The target was the enamine deaminase RidA, of the YjgF/YER057c/UK114 family.

Target sequence: MTAKRTLVSSGSDFESTVGYSRAVRIGAHVAVAGTTGNGPTGDIAAQTRDALRRIEIALHEAGATLADVIRTRIFVTDISRWREVGAVHAEVFGDIRPVATMVEVAALIAPELMVEIEADAYVAS

Starting nanobody, numbered sequentially along the chain: QVQLQESGGGLVQAGGSLRLSCAASGTTLSNYNSGWYRQAPGKEREFVATIGDGGSPAYADSVKGRFTISRDNAKNTVYLQMNSLKPEDTAVYYCAVYDIGDGGSFPNSLYWGQGTQVTVSS

The predicted pose of the binder on its target:
């Protein structure tokens, strides 16, 4: 017996061309795709905050909440500013405390973007 | 639907200036990120400059200090002022308008102009 596979659509023109989903849920497990956030160019904290807000929306569409998040992976273009990203992460996850990874990458999809975050969740009953 | 029309390309001597324009129809540019990309013969299309709906402009290292991107919301047009042009700037320049509003790794939508040729002679 296999758990149902539920896809949450991104609404993007590229979804079918690239073959991706905003989130995927199988049973209790939810994976949320890499997510960037709006914010002024250079304001990595604002971008982080909005990325986490968008992740929360995707989680809710999959029947999960931020409290179900067990892992975050954070990709930044400037690792020297990790404290700004970390402060926002603490605002959102201070009581939830998922495992987390942060690494520097050469680029994100658009040059003004400084942070991208993906999340895994597990909905315990 | 969204259409983008570039203009302002041409032949210019090294050290000269050009101003590229990208006029949009079928949408309001202030709701999008706008940018300029270029493709030289035999090379991949490369990023030149972008201006976001809420952020400062960003530039490729190769054009910083020489090129300026701007947007005139009343004319629904994005511009690229190119100063101190070099032969290496020779390319077809494309206007791009895109929406990353869902926050995913891929654009929500992406529109391209047909391109305008810039040729910088030595």
């Amino acid at each position: 017996m296999t758990a149902k596979r539920t896809l949450v659509s991104s609404g993007s023109d590229f979804e079918s061309t690239v073959g991706y989903s905003r989130a995927v849920r199988i049973g209790a497990h939810v994976a949320v795709a890499g997510t960037t956030g709006n914010g002024p160019t250079g304001d990595i904290a604002a971008q982080t905050r909005d990325a986490l807000r968008r992740i929360e929306i995707a989680l809710h569409e999959a029947g999960a909440t931020l409290a179900d998040v067990i892992r975050t992976r954070i990709f930044v273009t400037d690792i020297s500013r990790w404290r700004e990203v970390g402060a926002v992460h603490a605002e959102v996850f201070g009581d939830i405390r998922p495992v987390a990874t942060m690494v520097e990458v050469a680029a994100l999809i658009a040059p003004e973007l400084m942070v991208e975050i993906e999340a895994d969740a597990y909905v315990a009953s | 639907q969204v259409q983008l029309q570039e203009s302002g390309g041409g032949l210019v001597q090294a050290g000269g200036s050009l101003r590229l324009s990208c006029a949009a129809s079928g949408t309001t540019l202030s709701n999008y990120n706008s940018g300029w990309y270029r493709q030289a013969p035999g090379k991949e299309r490369e990023f030149v400059a972008t201006i976001g709906d809420g952020g400062s402009p960003a530039y490729a290292d190769s054009v910083k200090g020489r090129f300026t991107i701007s947007r005139d919301n009343a004319k629904n047009t994005v511009y690229l002022q190119m100063n101190s042009l070099k032969p290496e700037d020779t390319a077809v320049y494309y206007c791009a308008v895109y929406d990353i509003g869902d926050g995913g790794s891929f654009p929500n939508s992406l529109y391209w102009g047909q391109g305008t040729q810039v040729t910088v002679s030595s």

All structures and binding effects were computed with a model, not measured.

The S105R+P107N mutant was predicted to bind worse than the starting nanobody, which remained the template. Binder S105 had hydrogen-bonded to target G34 and E116, while P107 lay against target F14 and bonded through its backbone to target S12. The mutant could not be placed reliably, and neither substitution could be blamed alone.

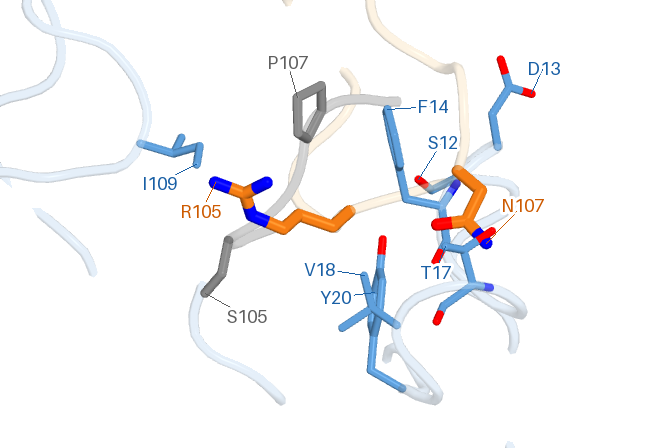
S105R+P107N laid onto the template's pose, with old side chains gray, new ones orange and target residues, including S12, F14 and Y20, blue. The close-ups each come from a single predicted structure, whose polar contacts are dashed; the text follows the consensus of the predictions, so the two can differ.

The bottom line on P107H was poorer predicted binding. No dependable pose emerged, but the proline had rested on target F14, and the more polar histidine may have suited that hydrophobic ring less well.

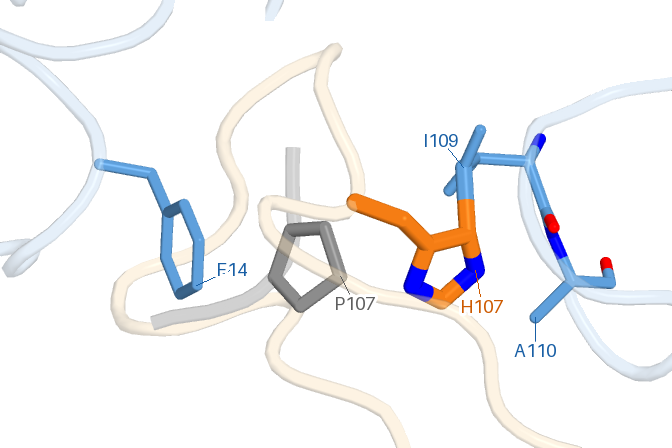
P107H beside target F14, I109 and A110.

The computed binding outlook for P57T+I100L was positive, and this mutant became the template. Binder I100 had packed against target L113; leucine kept that contact and also reached target A110, perhaps because its branch lies farther from the backbone. In CDR2, T57 grazed target T41, where proline had made no lasting contact. Either substitution could have supplied the gain.

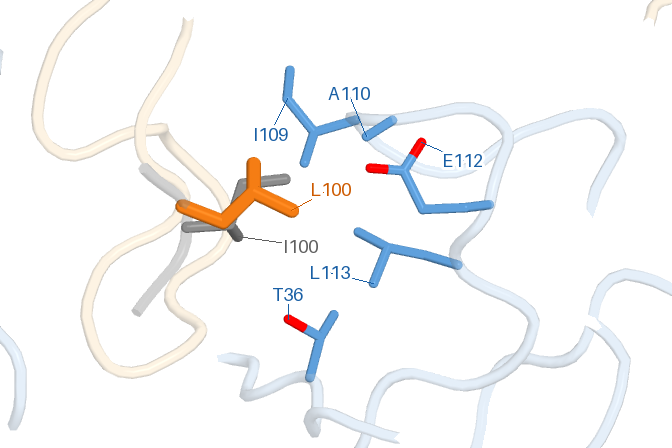
I100L among target T36, A110, E112 and L113.

The F106L+S109W mutant was expected to bind worse than the new template. Binder F106 had sat against target V18 and Y20, whereas S109 only brushed target D13 and F14. Lost aromatic packing and crowding by tryptophan were both plausible causes, but the pose was too uncertain to distinguish them.

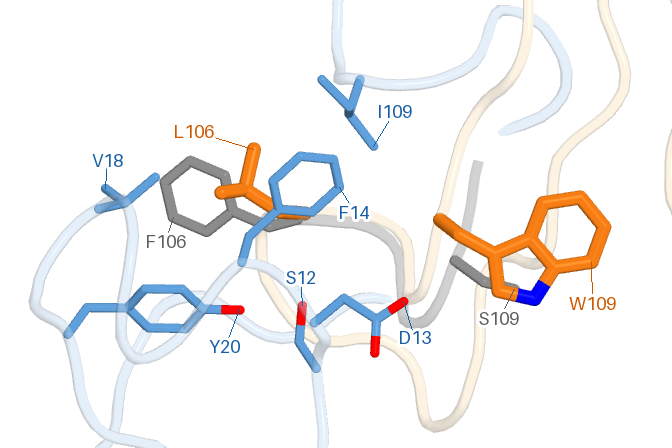
F106L+S109W near target D13, F14, V18 and Y20.

For D102E+L110K, the verdict was poorer modelled binding. The backbone hydrogen bond from binder D102 to target R22 gave way to glancing contacts with target R22, T35, T36 and R54. Binder L110 had packed against target F14, which lysine scarcely reached, suggesting that a flexible, charged chain was a poor cover for the ring.

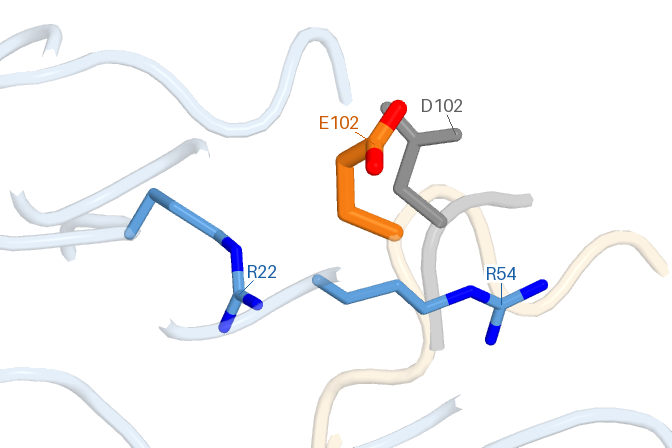
D102E beside target R22 and R54.

The predicted outlook for S56L+T57N+F106Y+P107R was strongly negative. Binder S56 and T57 had only skimmed target T41, but F106 and P107 had covered target V18, Y20, F14 and I109. Bringing a hydroxyl and a charge to that largely hydrophobic surface may have been costly, though there was no trustworthy pose to check.

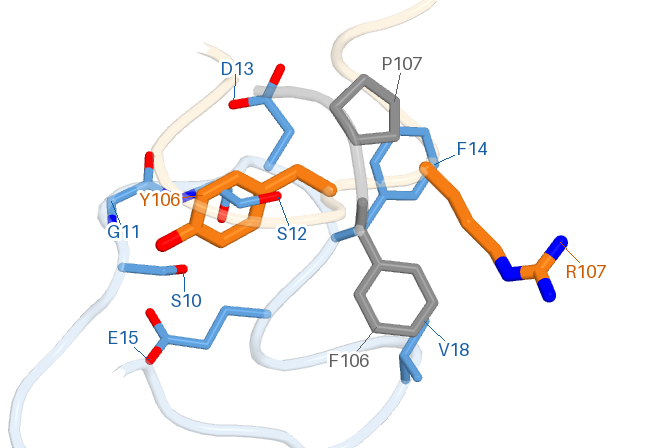
P107R+F106Y laid onto the template's pose, near target S12, F14, E15 and V18.

The T50K+Y98R+S105A+N108L mutant was predicted to bind far worse. Binder T50 had packed against target E112, Y98 had hydrogen-bonded to that glutamate, and the N108 backbone had paired with that of target D13. Alanine removed the hydroxyl through which binder S105 bonded to target E116. The new geometry was unresolved, so nothing showed the added positive charges pairing with target E112.

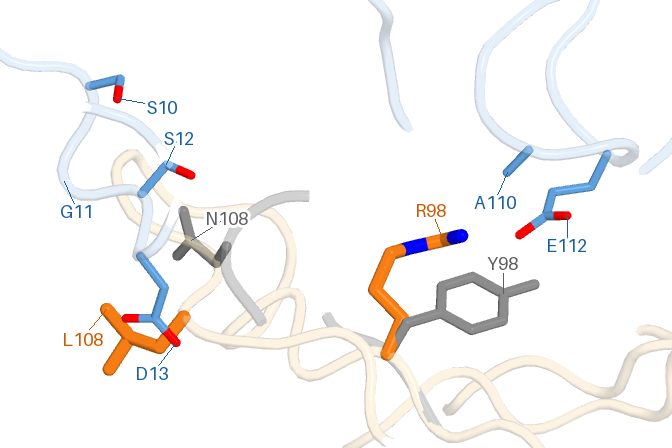
N108L+Y98R laid onto the template's pose, near target S12, D13, A110 and E112.

The bottom line on Y98L+L110P was much poorer predicted binding. Leucine could not reproduce the hydrogen bond from binder Y98 to target E112. Proline replaced a leucine that had leaned on target F14 and may also have distorted CDR3, but without a reliable pose this remained an inference.

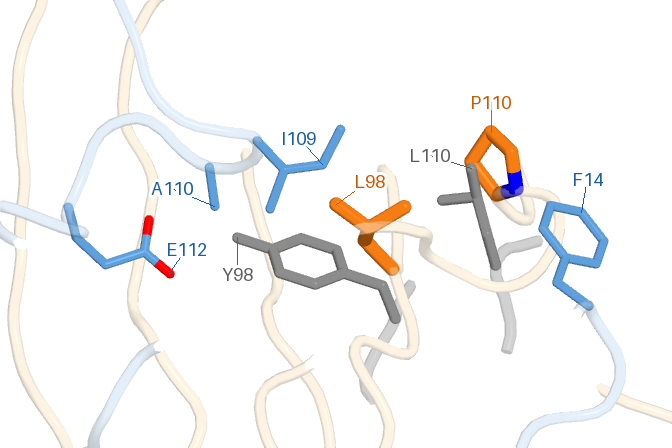
Y98L+L110P near target F14, I109, A110 and E112.

The modelled binding outlook for F106I was negative. Isoleucine kept the position hydrophobic, yet the mutant found no convincing placement. Hydrophobicity alone thus seemed insufficient against target V18 and Y20, where a flat ring probably fitted better than a shorter, branched chain.

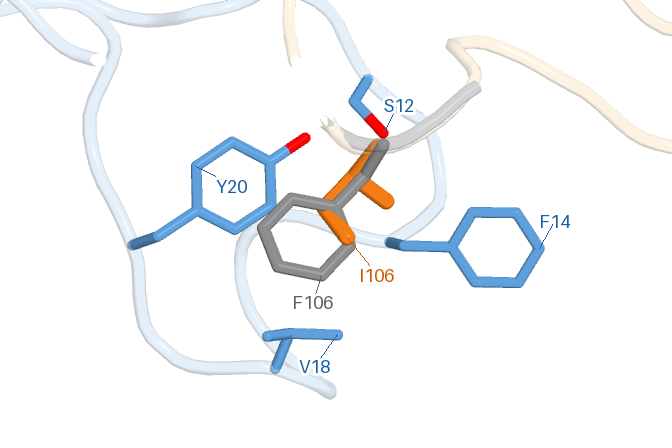
F106I beside target F14, V18 and Y20.

The A58L mutant was predicted to bind better and became the template. Alanine in CDR2 had just reached target T41, whereas leucine packed against target P111 and E112, probably burying surface that a methyl group left open. Nearby, binder Y98 gained packing against target E112 as binder T50 lost it.

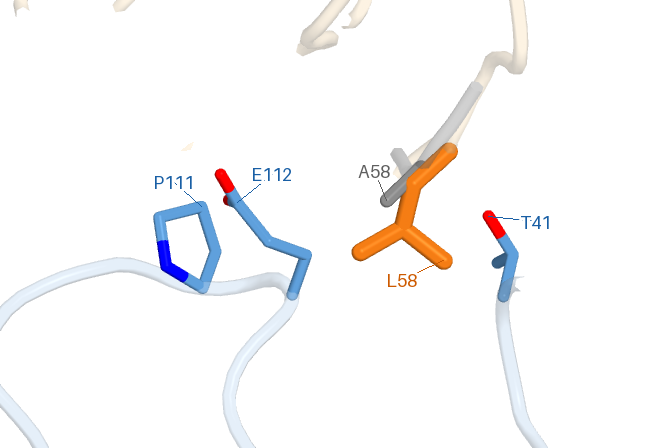
A58L beside target T41, P111 and E112.

For F106A, the result was poorer computed binding. Alanine contacted target F14 and Y20 but no longer V18. Elsewhere, binder Y98 came away from target A110, binder P107 from target I109, and binder S105 lost its hydrogen bond to target E116. The phenyl ring therefore appeared to help seat the wider CDR3 loop.

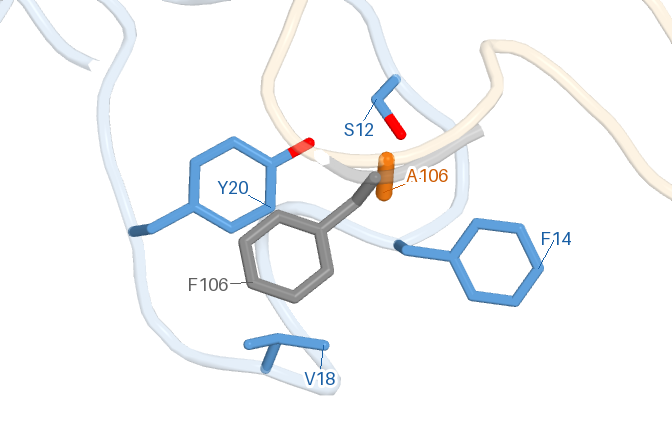
F106A beside target F14, V18 and Y20.

The predicted outlook for G101L+G103R was negative. Binder L101 made a backbone hydrogen bond to target R54, which glycine had only grazed. Binder R103 kept the backbone bonding to target T36, added packing around it and hydrogen-bonded to target G37 and N38, but also brought its positive charge close to target R54. Repulsion, or the loss of glycine's conformational freedom, may have outweighed the added contacts.

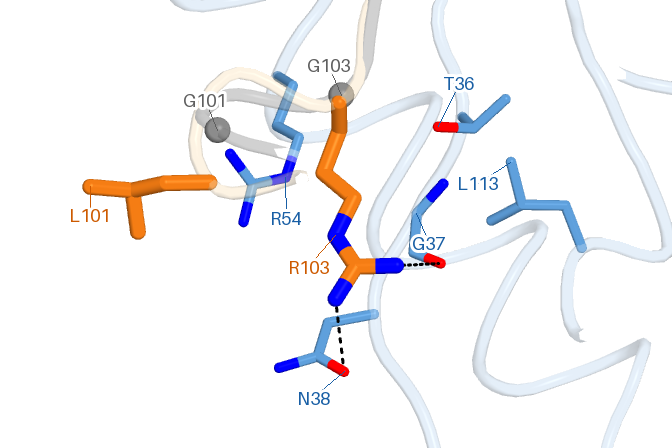
G103R+G101L among target T36, G37, N38 and R54.

The G52T+D53S+P107F+N108S mutant was expected to bind better and was carried forward as the template. Binder T52 made light new contact with target T41 and E112, while position 53 stayed off the interface. Binder F107 retained proline's contacts with target S12, F14 and I109, and S108 retained the backbone pairing with target D13. Binder T50 regained packing against target E112, and S56 settled onto target P40 and bonded to the target T41 backbone, although D102 lost its bond to target R22. A better-seated CDR2 was a possible explanation, but no single substitution could be credited.

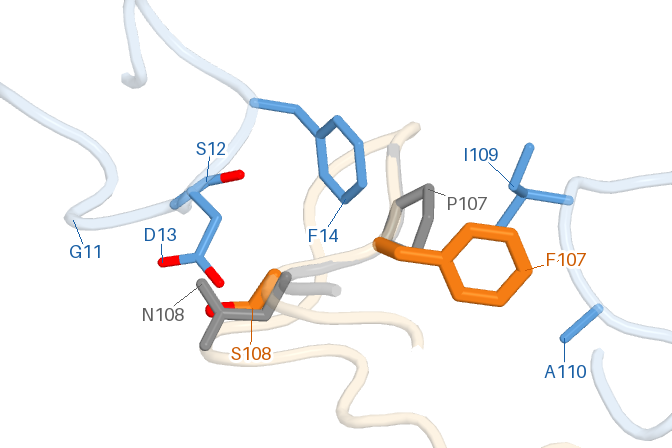
P107F+N108S near target S12, D13, F14 and I109.

The bottom line on Y32K+F107P was essentially unchanged predicted binding, so the template was kept. Binder position 32 made no stable contact in either form. The restored proline held target S12 and F14 but lacked the packing against target I109. Unless K32 masked a difference, proline and phenylalanine served about equally well.

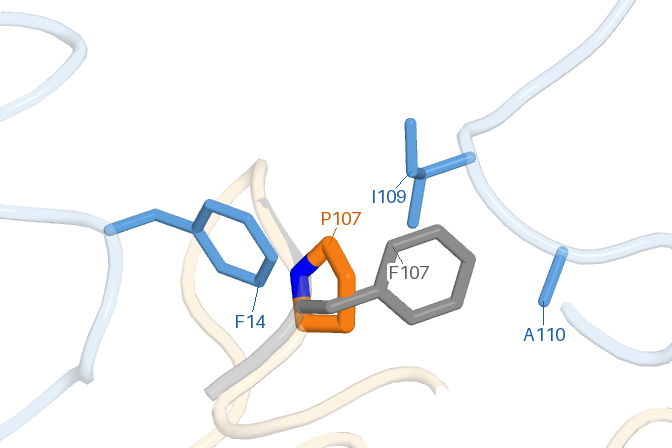
F107P beside target F14, I109 and A110.

The computed outlook for G101R+L110V was negative. Binder R101 lost glycine's backbone bond to target R54 and only brushed that residue and target R22, both also positive, along with target S10 to S12. Binder V110 packed against target I109 instead of F14. Binder Y98 lost its hold on target E112, and L100 its packing against target A110. New hydrogen bonds from binder T50, L100 and D102 to target E112, R54 and Y20, respectively, apparently did not compensate.

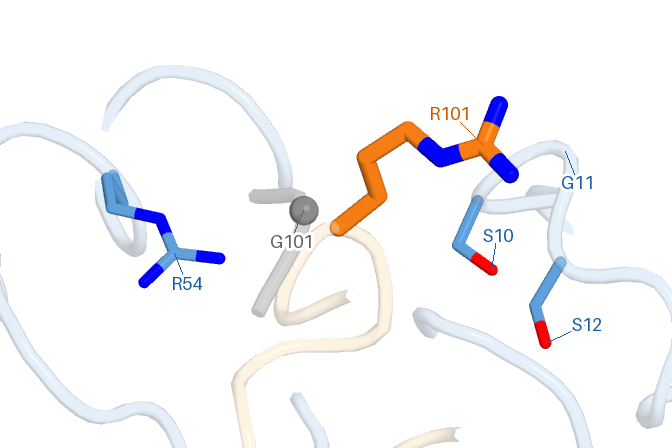
G101R near target S10, G11, S12 and R54.

The S56E+Y98F+G101E+F106E mutant was predicted to bind far worse. It removed the hydroxyls linking binder S56 and Y98 to target T41 and E112, replaced the glycine beside target R54, and put a carboxylate in place of the ring against target V18 and Y20. Burying that charge would probably be costly, but no credible pose was available to separate the effects.

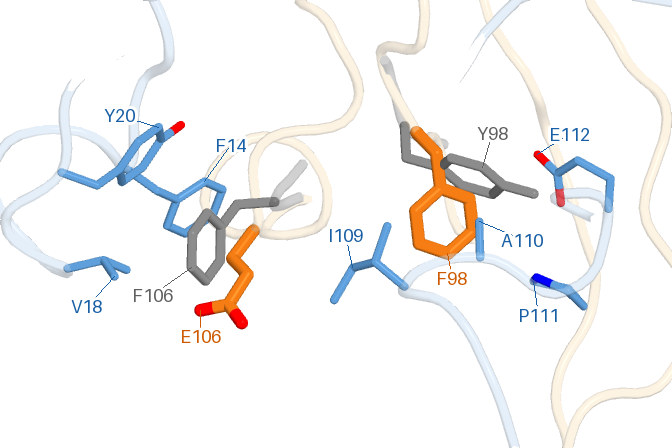
F106E+Y98F laid onto the template's pose, near target V18, Y20, A110 and E112.

For L110M, the verdict was poorer predicted binding. Like valine, methionine packed against target I109 and left F14. Since this substitution came alone, it suggested that leucine's particular fit to target F14 mattered beyond its hydrophobicity.

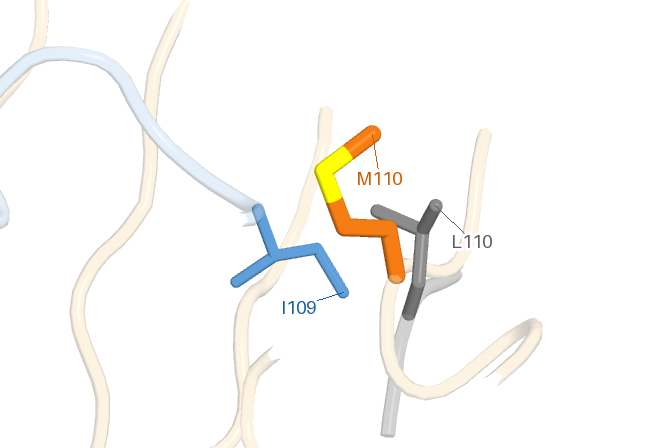
L110M beside target I109, with the template laid onto the mutant's pose.

The best design carried G52T+D53S+P57T+A58L+I100L+P107F+N108S. It was predicted to bind far better than the starting nanobody, with moderate confidence in its modelled interface.

Final sequence: QVQLQESGGGLVQAGGSLRLSCAASGTTLSNYNSGWYRQAPGKEREFVATITSGGSTLYADSVKGRFTISRDNAKNTVYLQMNSLKPEDTAVYYCAVYDLGDGGSFFSSLYWGQGTQVTVSS

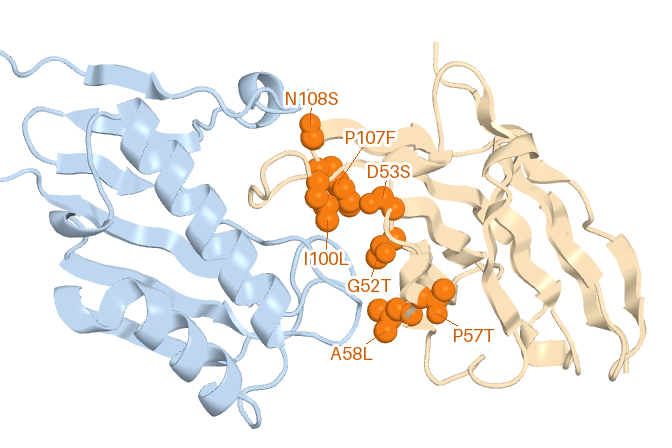
The whole final complex, with the target pale blue, the binder pale orange and side chains that differ from the start as orange spheres.

Overall, the predictions favored a CDR3 with closely fitted hydrophobic side chains: F106 against target V18 and Y20, L110 against target F14, phenylalanine or proline at 107 against that same ring, and L100 against target A110 and L113. Binder G101, G103, S105, F107 and S108 supplied backbone hydrogen bonds. Neutral polar side chains met the target's glutamates, with binder N33 and Y98 at E112 and binder S105 at E116. Framework F47 and CDR2 L58 covered target P111, A58L being the only gain traced to a single substitution, while binder S56 and T57 held target T41.

The predictions disfavored every tested replacement of binder F106 or L110, including hydrophobic ones, and polar or charged residues at 107. On the evidence of combined substitutions only, they also argued against removing the hydroxyls of binder Y98 and S105, enlarging G101 or G103, and placing positive charge beside target R54.